Substitutions in a minibinder against a Limnobacter DUF302 protein

The target was a DUF302 domain-containing protein from an unclassified Limnobacter.

Target sequence: MNASYIDEMVSKSLAGERSVYVGHVPDPECYVQSIRQSFLNKRIEPALRTVIIEPHIVRLVDLPTGTHMVYFVTEDDPLSVFYDPSSESFGAAWGPDEITGQYVDLGFRSDDVLAMAAA

Starting binder sequence: EEELKEKNGWELESIKLTQPSENLQLVKLDLKKDDLIVKALTGIKKEDGKKKVVFAVVQPKTPDKRFTKEEVAKDVVEIVEENYLN

Here is the predicted structure of the unmutated complex.
């Protein structure tokens, strides 16, 4: 798996169908565009990093607790978006912890990178 | 604010709500208790017409060994459950 492939997956997701919830906003197109612009401002070359699913997190996907590696596609404090090759989908990481440097995988996945960026 | 203080002594410094999907709402909180400053994120999922906190993660900004992340997360969940679930 290389950075070029991950960038292609991000680009395909950006061009694809949206699953960002907009039922709470008066101007859905403006809201989605603001999320897109924020994502693009924070976008990095894919970076392989370790994330942890902590045991006390109630999981929305069937993911085991513990550490695993993912490709970060944005970098922001406190919430970054990543591509997970094991699920071929995107997730979000909380961190880094100012003391330990750890990133916590929130346990959610979506094919829509902007749904994760909306977090 | 007084309600938050009576609830385990936490003061709410800021709060931001986002909704990445129809059934998932996120609540970002900056909280203070004495000299402990904490950033927190909670997830609220809607299932069968009911809202439920499904995760809480916390990042203490100052080291304080009197409190574990799990203890802080439990307090955060209580704050969110009392104020943002209907």
């Amino acid at each position: 798996m290389n950075a070029s492939y991950i960038d292609e997956m991000v680009s395909k997701s950006l061009a694809g169908e949206r699953s960002v919830y907009v039922g709470h906003v008066p101007d859905p197109e403006c809201y989605v565009q603001s999320i897109r612009q924020s994502f693009l401002n924070k976008r990095i070359e894919p970076a392989l990093r370790t994330v942890i699913i902590e045991p006390h997190i109630v999981r929305l996907v069937d993911l085991p607790t513990g550490t695993h590696m993912v490709y970060f596609v944005t970098e922001d404090d406190p919430l970054s978006v990543f591509y997970d090759p094991s699920s071929e989908s995107f997730g979000a990481a909380w961190g880094p912890d100012e003391i330990t440097g750890q990133y916590v995988d929130l346990g959610f996945r979506s094919d829509d990178v902007l749904a994760m960026a909306a977090a | 604010e007084e309600e938050l203080k009576e609830k385990n002594g936490w003061e709410l410094e800021s709060i931001k709500l986002t909704q990445p999907s129809e059934n998932l709402q996120l609540v970002k909180l900056d909280l203070k208790k004495d000299d402990l400053i904490v950033k927190a994120l909670t997830g609220i999922k809607k299932e069968d017409g009911k809202k439920k906190v499904v995760f809480a993660v916390v990042q203490p900004k100052t080291p304080d060994k009197r409190f574990t992340k799990e203890e802080v997360a439990k307090d955060v969940v209580e704050i969110v459950e009392e104020n943002y679930l209907n």

All structures and binding changes below were computed predictions, and none was measured in the lab.

The first candidate carried Glu22Leu, in a binder loop where the glutamate lay against target Tyr21. The predicted outcome was no real change in affinity. Leucine met the same ring, suggesting that a more hydrophobic partner added little there. The starting design remained the template.

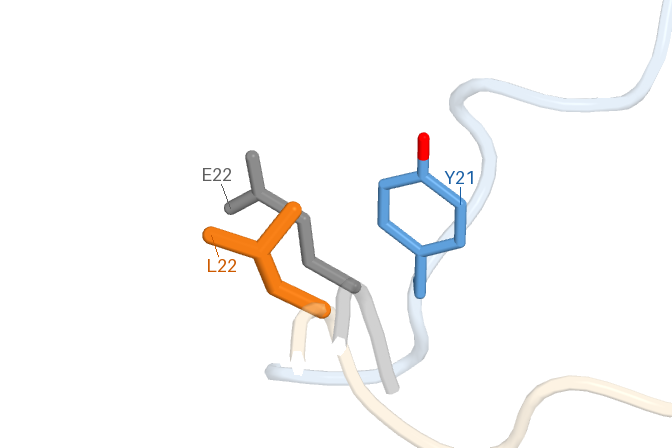
Glu22Leu beside target Tyr21, with the old side chain in gray, the new one in orange and target residues in blue. The close-ups each come from a single predicted structure, whose polar contacts are dashed; the text goes by what most predictions agree on, which may be fewer bonds.

Lys28Phe replaced a lysine in the binder's second strand that hydrogen-bonded to the backbone of target Ala119. This form was predicted to perform better than the template. Phenylalanine settled against target Pro78 and Leu79, and binder Pro20 reached target Ala119, although binder Gln59 lost a hydrogen bond to the target backbone. Covering nonpolar surface probably outweighed the lost polar bonds. This candidate became the template.

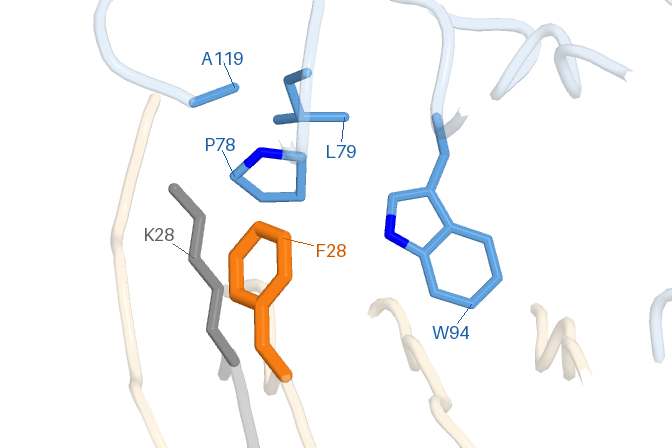
Lys28Phe with target Pro78, Leu79, Trp94 and Ala119.

Gly43Phe and Val57Ile came together, in the binder's third and fourth strands. The glycine had no consistent contact, while the valine touched target Ile57 and Trp94. The pair was a predicted improvement. Phe43 covered target Leu106 and Phe108, the new isoleucine kept Trp94, and binder Phe28 also reached Trp94. Fuller hydrophobic packing was a plausible cause, but neither substitution could be credited alone. Both entered the template.

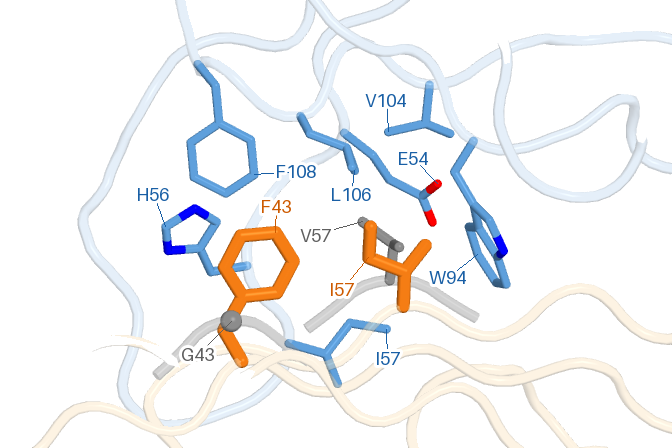
Gly43Phe and Val57Ile with target residues including Ile57, Trp94, Leu106 and Phe108.

Phe43Leu shrank the binder side chain resting on target Leu106 and Phe108. It was predicted to leave binding about unchanged. Leucine only grazed Phe108, but binder Leu26 and Lys39 regained contact with target Ala119 and Trp94, which may have compensated. A ring at 43 appeared dispensable, though the template kept it.

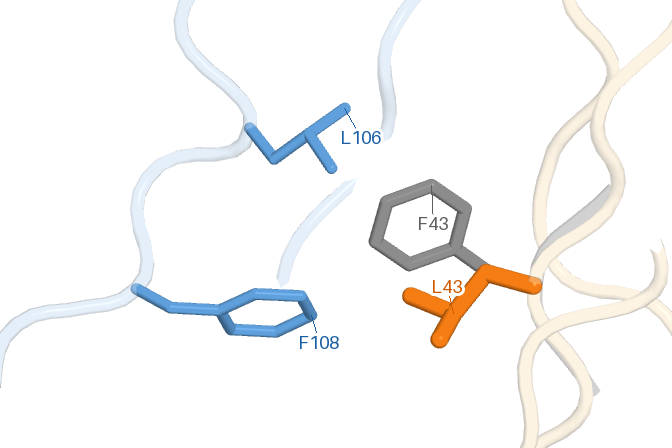
Phe43Leu with target Leu106 and Phe108.

The next candidate combined Thr18Tyr and Ala56Ile. Thr18, in the binder's first strand, contacted target Ala119, and Ala56, in the fourth, brushed target Ile57 and Val58. With both in place, predicted affinity fell sharply. No reliable binding arrangement emerged. Either larger side chain might have crowded the interface or the binder's fold, and the pair was dropped.

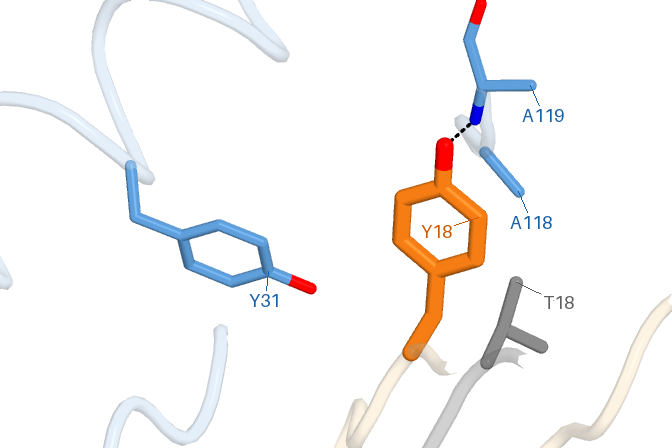
Thr18Tyr with target Tyr31, Ala118 and Ala119.

Glu70Val changed a residue in the binder's second helix that only skimmed target Ile57. The computed call was much weaker binding than the template's. Valine made no lasting target contact, and binder Lys69 gained a salt bridge to target Asp97, so the contacts did not explain the loss. Valine's branching near the backbone suits helices poorly, which may have mattered. Glu70 stayed.

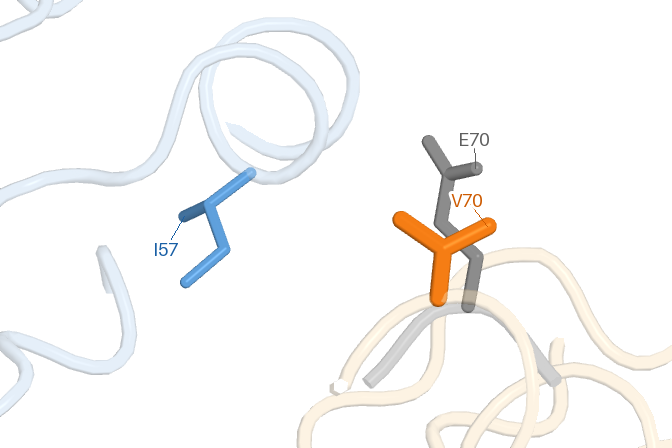
Glu70Val near target Ile57.

Lys69Tyr altered the neighboring helix residue, which lightly touched target Glu54, Ile57 and Asp97. The prediction showed essentially no change in affinity. Tyrosine leaned on target His56, a contact that apparently offered no more than the lysine's loose ones. The template was unchanged.

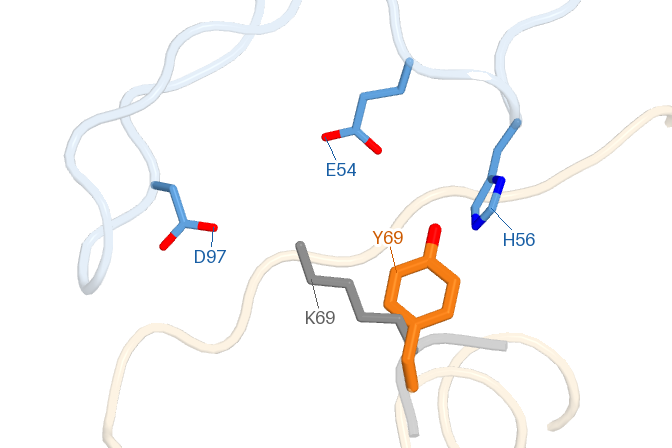
Lys69Tyr with target Glu54, His56 and Asp97.

Leu26Ile and Leu41Arg were tried together. Leu26, in the binder's second strand, lay against target Phe108, and Leu41, in the third, against target Trp94 and Leu106. This form performed far worse than the template in the prediction. The complex could not be modelled with confidence. Burying a charge against nonpolar residues was a likely cost, although this candidate could not separate the two effects. Neither substitution was kept.

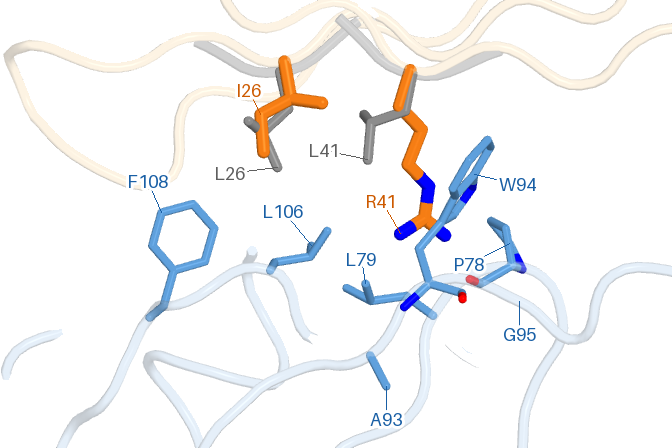
Leu26Ile and Leu41Arg laid onto the earlier design's pose, with target residues including Leu79, Trp94, Leu106 and Phe108.

Lys61Glu reversed the charge of a binder loop residue that rested against target Glu98 and formed a salt bridge with it. It was a large predicted setback. The binder docked differently, with the new glutamate against target Val61. Turning attraction into repulsion beside the target's acidic Asp97 and Glu98 probably disfavored the original arrangement. Lys61 was retained.

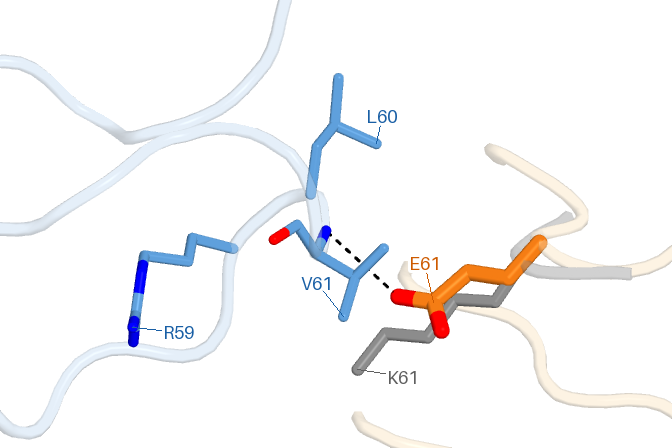
Lys61Glu, with the old binder laid onto the new pose, near target Arg59, Leu60 and Val61.

Ala73Lys lengthened a residue in the binder's second helix that contacted target Ile57. Binding was predicted to stay about the same. Lysine found no stable partner, while binder Lys39 picked up target Trp94. The alanine's contact seemed to matter little, and the template stood.

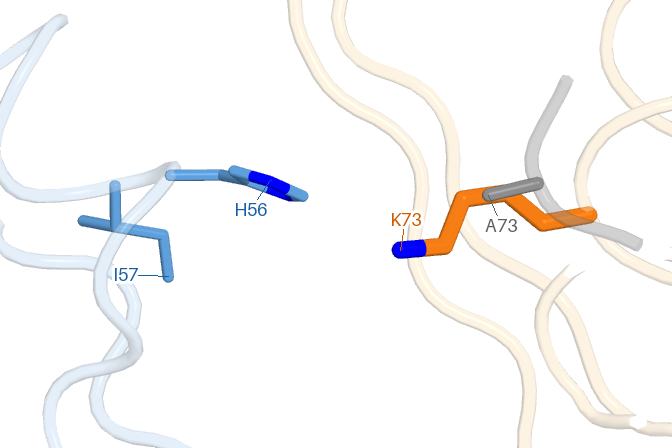
Ala73Lys with target His56 and Ile57.

Leu26Ile was then tried alone, reshaping the binder side chain next to target Phe108. Predicted affinity fell. Isoleucine still touched Phe108, so the cause may have been a subtler mismatch in shape. The loss was smaller than in the pairing with Leu41Arg, suggesting that the arginine had done additional harm. Leu26 was kept.

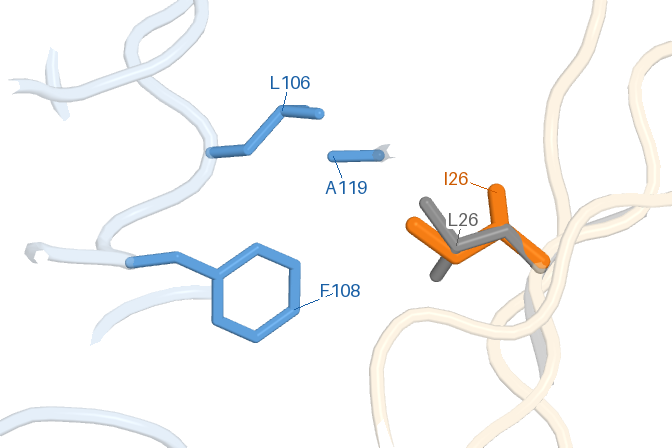
Leu26Ile with target Leu106, Phe108 and Ala119.

Leu26His put a polar ring at the same binder position facing target Phe108. The computed call was greatly weakened binding. No dependable placement of the binder was found. Taken with the isoleucine result, this suggested that the site needed both leucine's nonpolar character and its shape. The substitution was discarded.

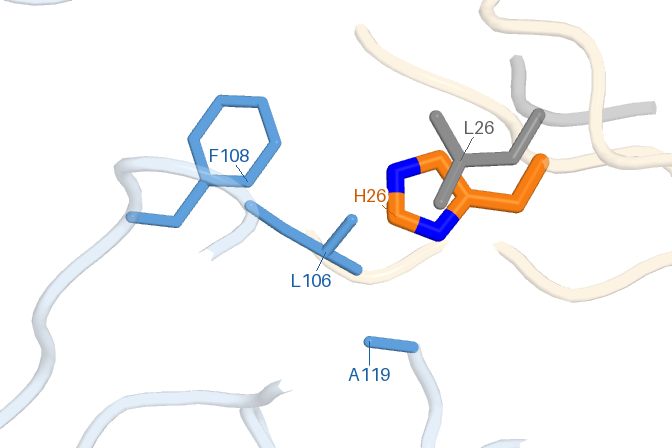
Leu26His with target Leu106, Phe108 and Ala119.

Glu70Gln removed the charge from the binder helix residue that skimmed target Ile57. The predicted outcome was no appreciable change in affinity. Glutamine had no consistent contact; elsewhere, binder Lys16 gained target Pro78 and binder Leu41 lost target Leu106. Since the charge appeared dispensable, valine's earlier penalty more likely reflected its shape or hydrophobicity. The template kept glutamate.

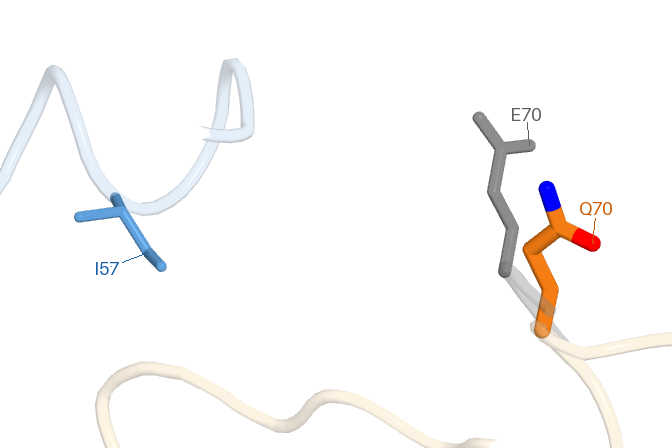
Glu70Gln near target Ile57.

Leu41Tyr placed an aromatic side chain where the binder's leucine met target Trp94 and Leu106. This form was predicted to perform far worse than the template. Tyrosine kept both partners, but binder Phe28 lost target Pro78 and binder Phe55 lost target His56. The bulkier, more polar group may have disturbed the surrounding fit. It was not carried forward.

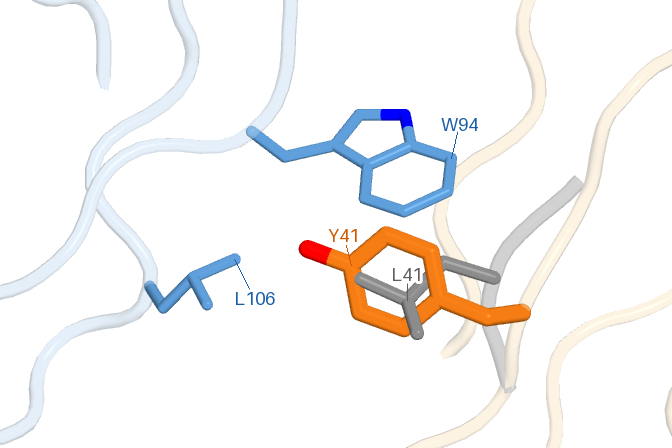
Leu41Tyr with target Trp94 and Leu106.

Gln19Lys added a positive charge in a binder loop, where glutamine lay against target Tyr21 and His24. It was a major predicted setback. Lysine touched the same residues, while binder Phe28 lost target Pro78 and binder Lys39 and Lys69 gained contacts. These shifts did not clearly account for so large a loss. Gln19 stayed.

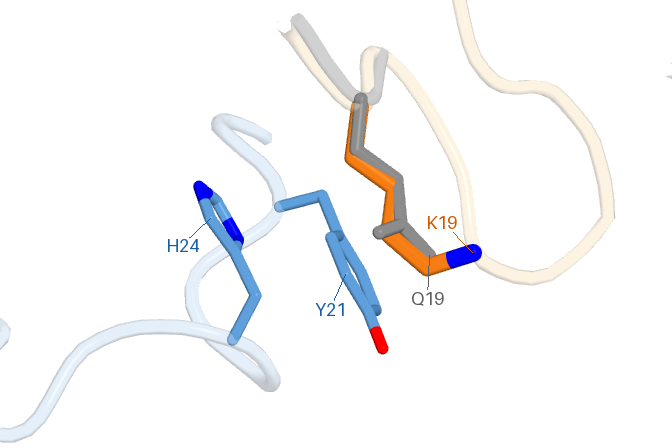
Gln19Lys with target Tyr21 and His24.

Phe28Val shortened the binder side chain that spanned target Pro78 and Trp94. It was predicted to weaken binding severely. The binder had no well-defined position on the target. Even the original lysine had allowed one, so reach probably mattered here as well as hydrophobicity. Phe28 was retained.

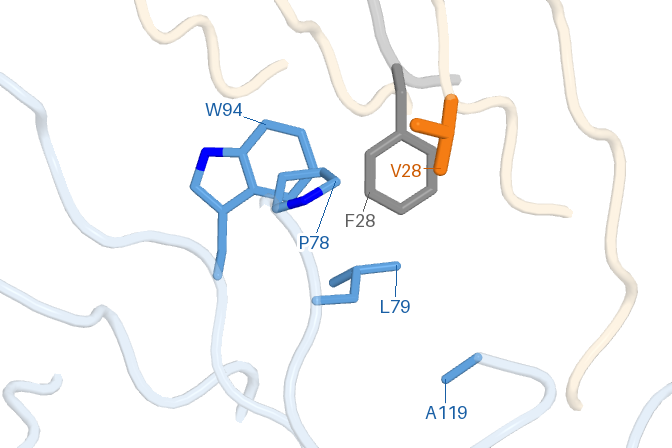
Phe28Val with target Pro78, Leu79, Trp94 and Ala119.

Leu41Lys was paired with Glu81Ser. The binder's Leu41 contacted target Trp94 and Leu106, whereas Glu81, in its second helix, had no regular target partner. With these substitutions, predicted affinity dropped steeply. No trustworthy complex emerged. The result resembled that of the Leu41Arg candidate and pointed to a buried charge at 41, though an effect of the serine could not be excluded. Both were set aside.

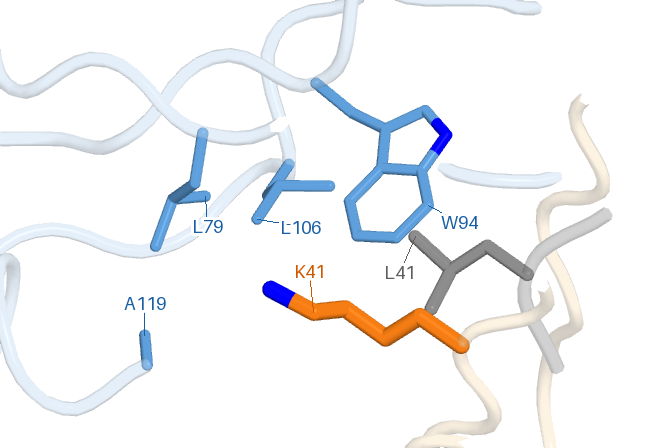
Leu41Lys with target Leu79, Trp94, Leu106 and Ala119.

Gln59Met replaced a polar residue in the binder's fourth strand that lay against target Trp94 and Asp97. The computed call was improved binding relative to the template. Methionine kept both partners. Binder Lys16, Lys39 and Pro60 gained contacts with target Pro78, Trp94 and Ile99, respectively, while Lys39 lost a salt bridge to target Asp77. A flexible, nonpolar chain probably suited the tryptophan better than an amide did. This candidate became the template.

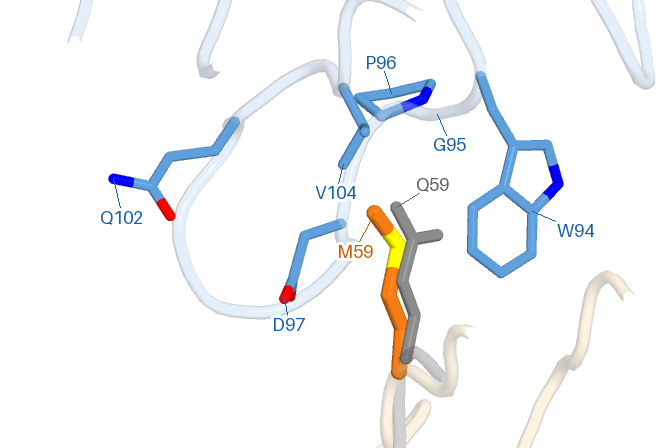
Gln59Met with target residues including Trp94, Pro96, Asp97 and Val104.

That candidate was the best overall, carrying Lys28Phe, Gly43Phe, Val57Ile and Gln59Met. It was predicted to bind far better than the starting design, and its interface was modelled with confidence.

Final binder sequence: EEELKEKNGWELESIKLTQPSENLQLVFLDLKKDDLIVKALTFIKKEDGKKKVVFAIVMPKTPDKRFTKEEVAKDVVEIVEENYLN

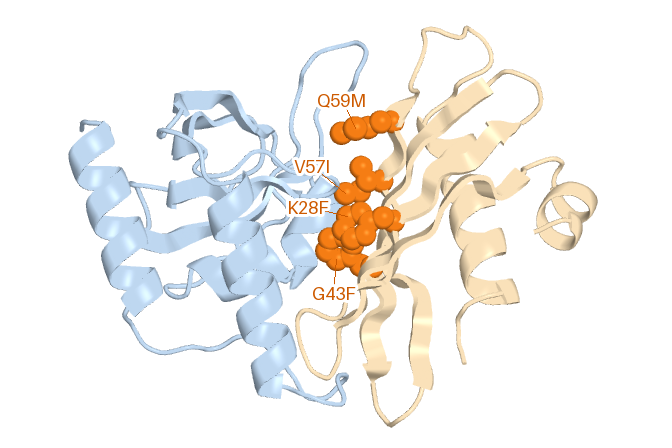
The whole final complex, with the target in pale blue, the binder in pale orange and side chains that differ from the start as orange spheres.

Overall, the predictions favored a binder whose strands laid well-fitted nonpolar side chains over target Trp94, Leu106 and Phe108 and extended to Pro78 and Leu79. Binder position 28 did best with the long reach of phenylalanine, and 59 with methionine. Phenylalanine at 43 and isoleucine at 57 helped as a pair, with leucine about as good at 43. At 26 and 41, leucine beat every alternative tried. Around this core, the predictions favored lysine at binder position 61, facing target Glu98, and glutamine at 19, beside target Tyr21 and His24. Binder positions 22, 69 and 73 tolerated the substitutions tried.

The changes to avoid were a short side chain at binder position 28, isoleucine or histidine at 26, tyrosine and probably any positive charge at 41, glutamate at 61, lysine at 19, valine in the helix at 70, and the joint enlargement of 18 and 56. Added bulk or hydrophobicity was favored only where it appeared to fit the target's surface.